# Reshaping a nanobody against a ribonuclease P protein

The starting design is a 124-residue nanobody, modelled against helices and loops of the ribonuclease P protein component from Propionibacteriales.

Target sequence: MLPASHRLSSAADFQLAVRRGRRAGGPLVVVHLVTPNVDKATSSFSDPGFTDPVRVGFVVSRAVGPAVTRNRVKRRLRHLMRERVASLPVGSLVVVRAMSGAAGATYRDLGEALDRCLGRVVSS

Starting nanobody: EVQLVESGGGLVRAGGSLRLSCAASLRSSTLVIKAMGWFRQDPGKEREFVAAIDAITGDTSYPDSVKGRFTISKDNARNAVYLQMNNLKPEDTAVYYCAVLVSNSTTLSYKVYWGQGTQVTVSS

Computed backbone of the complex, before any changes:
Amino acid sequence: MLPASHRLSSAADFQLAVRRGRRAGGPLVVVHLVTPNVDKATSSFSDPGFTDPVRVGFVVSRAVGPAVTRNRVKRRLRHLMRERVASLPVGSLVVVRAMSGAAGATYRDLGEALDRCLGRVVSS
Amino acid sequence: EVQLVESGGGLVRAGGSLRLSCAASLRSSTLVIKAMGWFRQDPGKEREFVAAIDAITGDTSYPDSVKGRFTISKDNARNAVYLQMNNLKPEDTAVYYCAVLVSNSTTLSYKVYWGQGTQVTVSS
């Protein structure tokens, strides 16, 4: 389960990620990522009482299905992202959108799709 | 869990150059380097930020006092960070410290590790 400290809850931050973020996607998921500049990482060196983790938000398209299905897909994506936040820059805002293919996808398929999208939005 | 080895300090004449190196040894596969940086400290003064690099994006940050003269770079394969210092001035004389911000992918916690420091002395 993704801890509460890593959950995106602000509508403004959702909008920021979708509007200003880098985007990658396919038939299962779309990922939006905003990375802060390195100044946030610099602050973490100076104040190891670190309080600005990666924040992850989820949007599940109506095309995924009825509410029970959408909630199941959202829970699976939240669990999969728990394992992946450590590999993102400090202070990133991430929005994961479930697409129509997500309802029929296996847990492994969703994880592989997330890995591909995250790799594409994280610049080298 | 993380050991840092710094090298490359020394005595140099004003206008000269030095290159500092810092290699990180990670004792666990759950550890992920998020950012790396350099700080410096004169005797009796506070530690001063010199340079930082986001280990994931490669974005860099410098204060005005060194911008244009110092360049931070990384080698992710070696878990190493470098500081190229050009056009050195007597006021650059200090002990230089490597710093590494590390995330634990299991606990989602962050910790800063510091090197022992290397002396840089710039004679006029």

Every structure and outcome here comes from computation, with nothing measured at the bench. Numbering is sequential along each chain, without an antibody scheme.

The binder's A35, F39, A99, L101 and V112 gather around target F45. In CDR1, K34 hydrogen-bonds to the target backbone at V85, A86 and L88. CDR2 reaches target D39, L88 and P89, while L108 in CDR3 rests against target P3, H6, R82 and V85.

## Design 1: D54M

Would you expect D54M to help this binder engage the target?

Prediction: No, it should hinder engagement.

D54 in CDR2 only grazes target V38 and P89. Methionine is longer and more hydrophobic, but the variant has no reliable pose to show how it fits. Aspartate stays.

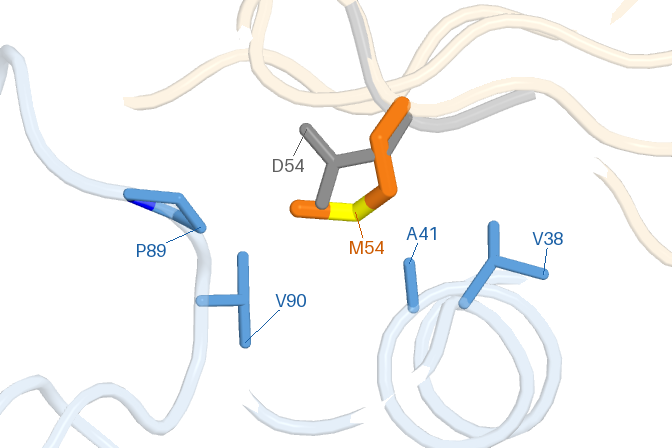
D54M overlaid on the earlier pose, with the old side chain gray, the new one orange, and target V38, A41, P89 and V90 blue. Only one of the repeated predictions is pictured each time, with dashes for its possible hydrogen bonds; the discussion ignores those that don't recur across predictions.

## Design 2: D54V

Is D54V an upgrade?

Prediction: No, a downgrade from the starting design.

Compact valine might seem suited to target V38 and P89, yet the pose is again uncertain. Both hydrophobic replacements fare worse, suggesting that this position prefers a polar side chain.

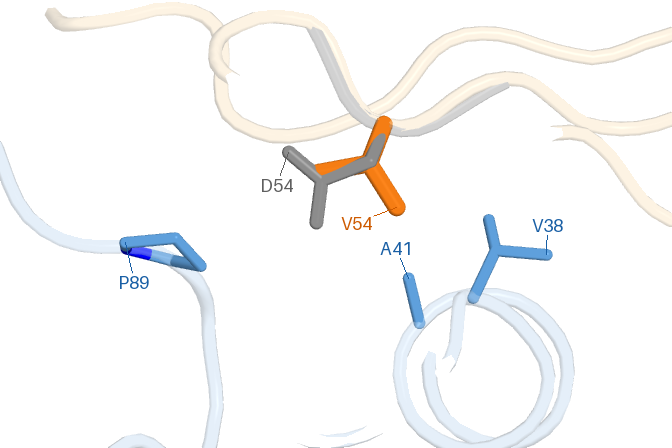
D54V overlaid on the earlier pose, near target V38, A41 and P89.

## Design 3: L108S

What verdict describes the binding consequence of L108S?

Prediction: Decline.

Leucine lies against target P3, H6, R82 and V85, whereas the serine variant cannot be placed with confidence. A small polar side chain probably leaves that patch uncovered, so leucine stays.

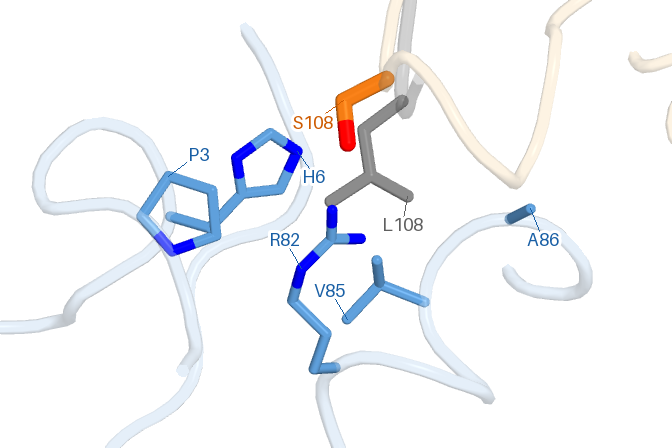
L108S overlaid on the earlier pose, near target P3, H6, R82, V85 and A86.

## Design 4: T106I

Does T106I retain less predicted affinity than the best design so far?

Prediction: No, it retains about the same.

Threonine and isoleucine both hydrogen-bond to target R82 through the CDR3 backbone, which may explain why the side chain matters little. The replacement is not kept.

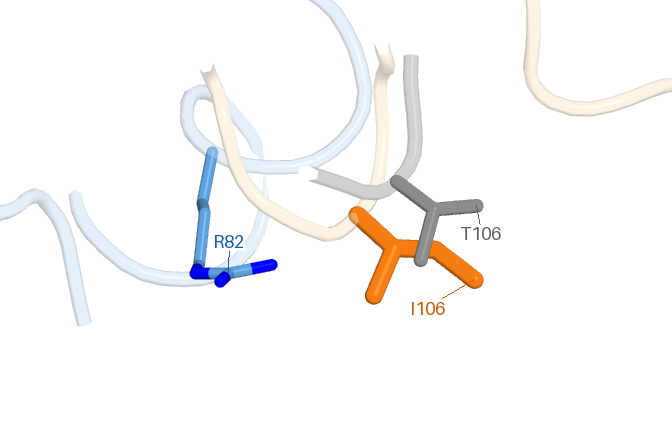
T106I beside target R82.

## Design 5: A35G

Should A35G help the binder engage the target?

Prediction: No, engagement seems unaffected.

Removing alanine's methyl group in CDR1 leaves only a glancing contact with target F45. Binder I56 gains contact with target S87, perhaps compensating. Alanine stays.

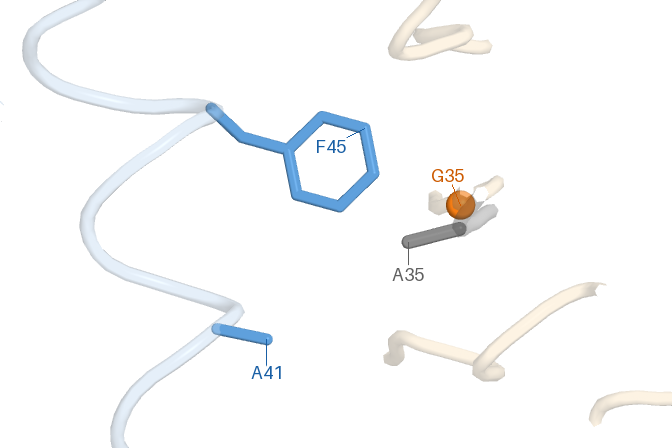
A35G beside target A41 and F45.

## Design 6: S103Y

Is S103Y an upgrade?

Prediction: No, more of a sidegrade.

S103 in CDR3 just brushes target A86. Tyrosine lies against A86 and H6 and hydrogen-bonds to the latter. However, binder T106 loses its bond to target R82, and binder K34 and L108 lose touch with target P89 and H6, respectively. The changes seem to cancel, and serine stays.

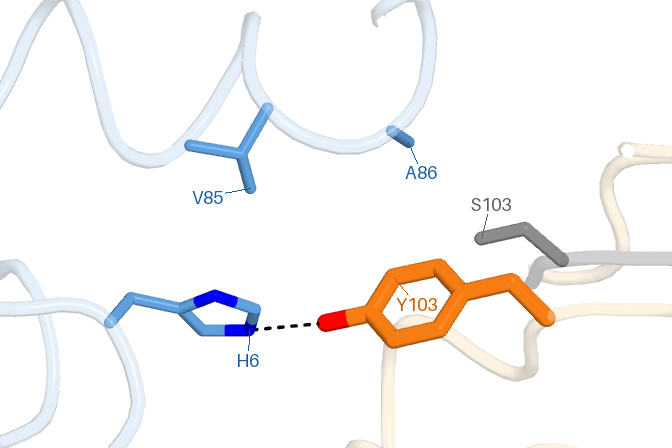
S103Y with target H6, V85 and A86.

## Design 7: K34Q

What does K34Q mean for binding?

Prediction: Improvement.

Lysine bonds to the target backbone at V85, A86 and L88 and leans on P89 and V90. Glutamine gives up that packing and bonds at A86, L88 and V90. Its neutral amide can both donate and accept hydrogen bonds, which may suit this stretch of backbone better than a charge. K34Q is carried forward.

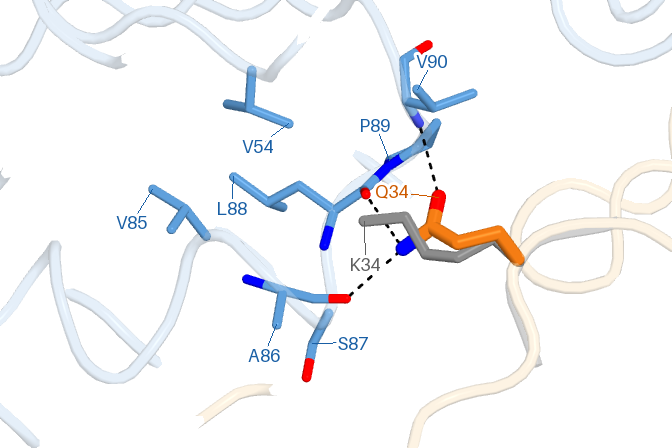
K34Q with target V54 and the stretch from V85 to V90.

## Design 8: S103K

Does adding S103K leave less predicted affinity than K34Q alone?

Prediction: Yes, far less.

In the K34Q design, S103 touches target A86 and hydrogen-bonds to its backbone. With lysine, no dependable pose emerges. Bulky tyrosine is tolerated in the starting design, so charge or a closer fit after K34Q may be responsible. The replacement is dropped.

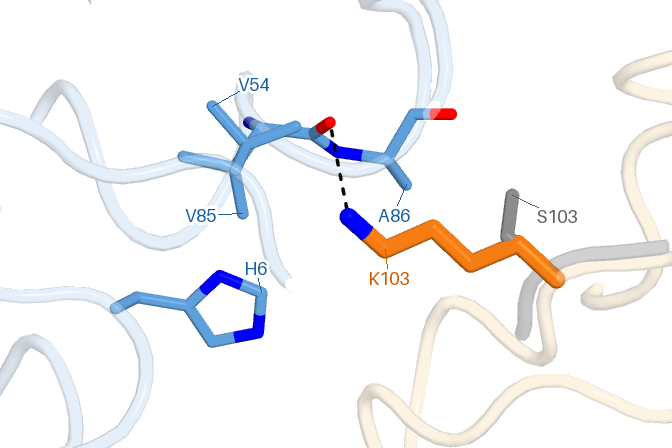
S103K with target H6, V54, V85 and A86.

## Design 9: Y110K

Would you expect Y110K to aid engagement?

Prediction: No, it should hinder it.

Both side chains reach target T51 and V90 from CDR3. Binder Q34 gains contact with V90, while binder D54 loses target V38. A flat ring plausibly covers this surface better than a flexible, charged chain. Tyrosine stays.

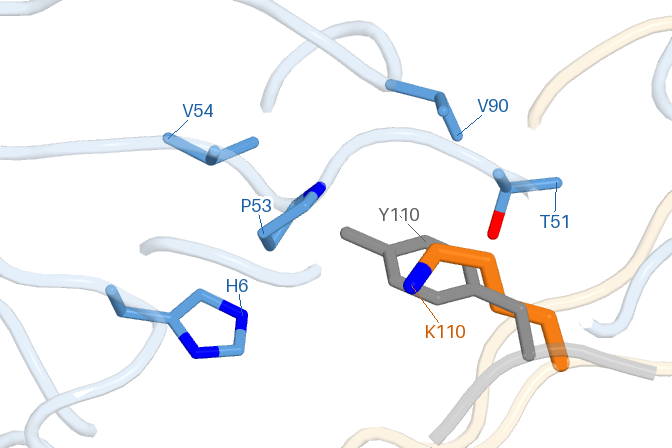
Y110K with target H6, T51, P53, V54 and V90.

## Design 10: D54N

Does D54N count as an upgrade?

Prediction: Yes, an upgrade.

Asparagine rests against target V38, as aspartate does in the K34Q design, and binder Q34 gains contact with target V90. Shedding charge beside a hydrophobic residue may help. Methionine and valine also remove the charge, though in the starting design, so keeping aspartate's shape and polarity probably matters too. The best design so far becomes K34Q/D54N.

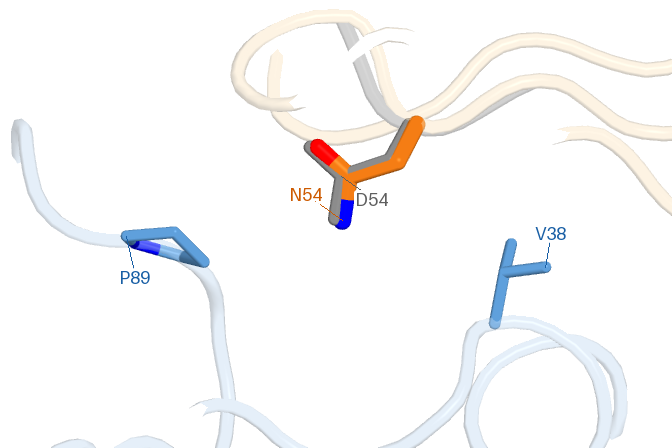
D54N beside target V38 and P89.

## Design 11: A35L

Which word sums up the effect of A35L on binding?

Prediction: Improvement, and a large one.

Alanine reaches only target F45, while leucine spans A41, F45 and V90, probably filling hydrophobic space between helix and loop.

The surroundings adjust as well. Binder V32 meets target S87, and binder D59 bonds to the backbone of target V38. Binder S61 trades its hydrogen bond with target D39 for packing, and binder L101 leaves F45. K34Q/A35L/D54N is carried forward.

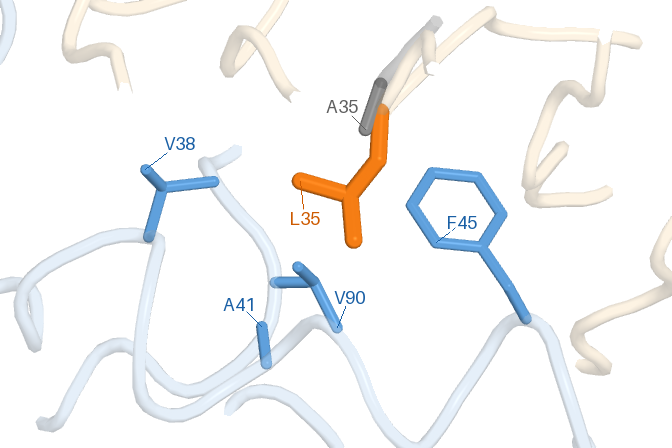
A35L with target V38, A41, F45 and V90.

## Design 12: S105G

Does S105G hold less predicted affinity than the best design so far?

Prediction: No, about the same.

This CDR3 position bonds to target R82 through its backbone, and glycine preserves the bond. The serine hydroxyl appears dispensable, but the replacement is not adopted.

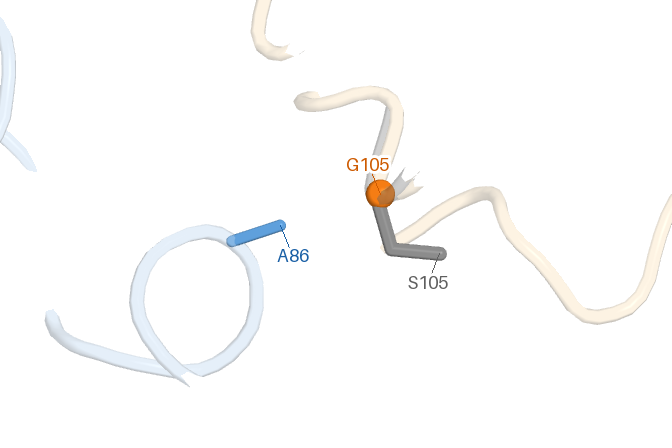
S105G near target A86.

## Design 13: V102T

Is V102T likely to help the binder engage?

Prediction: No, engagement looks unchanged.

Neither valine nor the similarly shaped threonine makes lasting target contact from this CDR3 position. Binder V32 loses target S87 at little apparent cost. Valine stays.

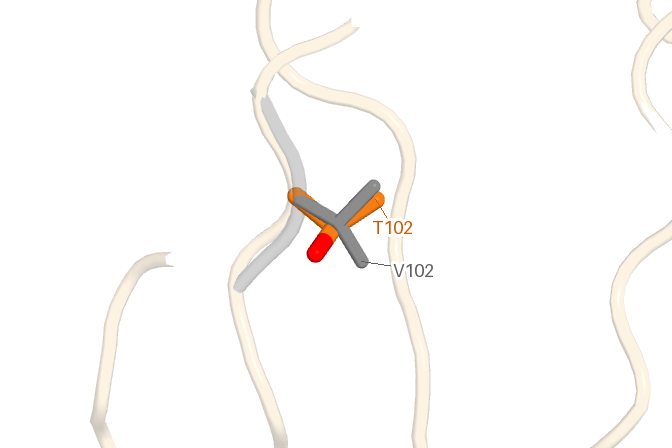
V102T, with no target residue close enough to draw.

## Design 14: V112N

Is V112N a step up?

Prediction: No, more of a step sideways.

Asparagine keeps this CDR3 position against target F45 and P48 and adds a hydrogen bond to the F45 backbone, as does binder W114. Binder A52 also reaches F45, while binder V32 loses target S87. The cost of stripping water from an amide may offset the gains. Valine stays.

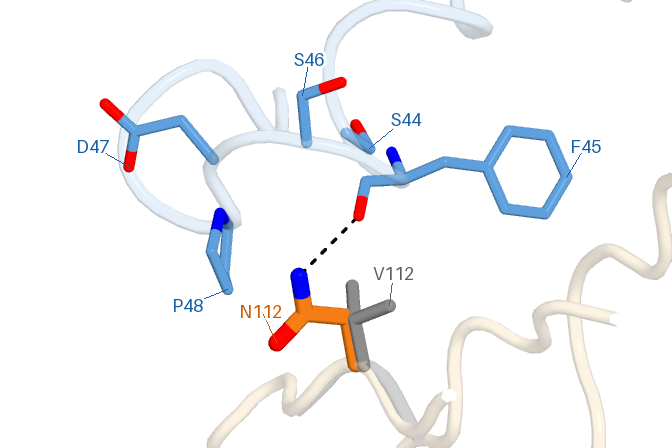
V112N beside the target stretch from S44 to P48.

## Design 15: L35W

What is the binding consequence of L35W?

Prediction: Decline.

Tryptophan keeps target A41 and F45 but exchanges V90 for V38. In CDR2, N54 loses its contact with V38, D59 its bond to that residue's backbone, and S61 its packing against target D39. The large ring seems to crowd CDR2 away from the helix, so leucine stays.

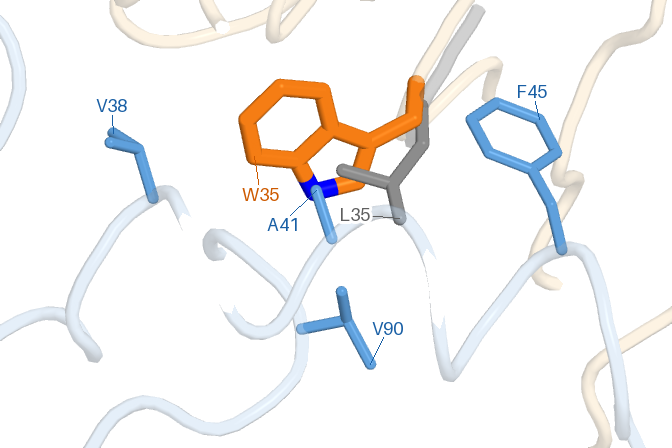
L35W with target V38, A41, F45 and V90.

## Design 16: D59W

Does D59W retain less predicted affinity than the best design so far?

Prediction: Yes, it retains less.

D59 in CDR2 touches target V38 and bonds to its backbone. Tryptophan lies against target N37 and V38 without that bond, and binder N54 loses V38. Binder S61 regains its bond to target D39, apparently too little to compensate. Aspartate stays.

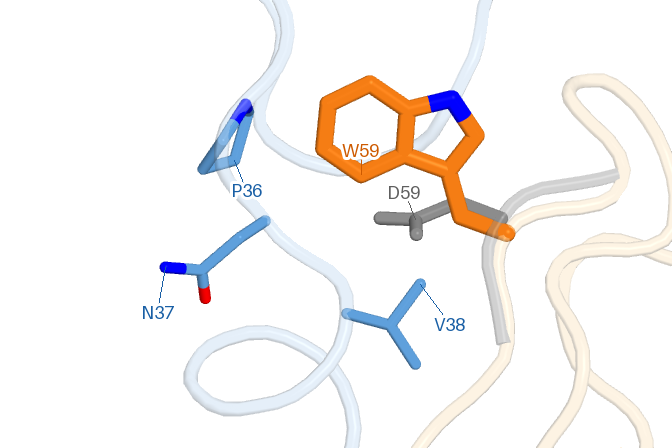
D59W beside target P36, N37 and V38.

## The final design: K34Q/A35L/D54N

The best design overall is K34Q/A35L/D54N. Its interface is confidently modelled, and it is predicted to bind far better than the start.

Final sequence: EVQLVESGGGLVRAGGSLRLSCAASLRSSTLVIQLMGWFRQDPGKEREFVAAINAITGDTSYPDSVKGRFTISKDNARNAVYLQMNNLKPEDTAVYYCAVLVSNSTTLSYKVYWGQGTQVTVSS

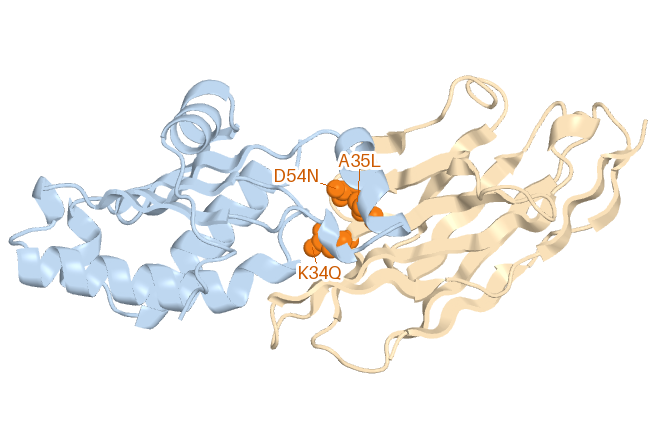
The final complex, with the target pale blue, the binder pale orange, and side chains that differ from the start as orange spheres.

## What this target wants from a binder

The predictions favor hydrophobic cover around target F45, supplied by binder L35, F39, A99, V112 and W114. At position 35, medium-sized leucine does best among the residues tried. Nearby patches favor leucine over serine at binder 108 and tyrosine over lysine at 110.

Around that core, the predictions favor compact polar side chains that bond to the target backbone: binder Q34 to A86, L88 and V90, binder S103 to A86, and binder D59 to V38. At binder 54, they favor a small neutral amide.

The replacements to avoid, by these predictions, are methionine or valine at binder 54, tryptophan at 35 or 59, serine at 108, and lysine at 110 or especially 103. Those tried at 102, 105, 106 and 112 make little difference, even when they add hydrogen bonds.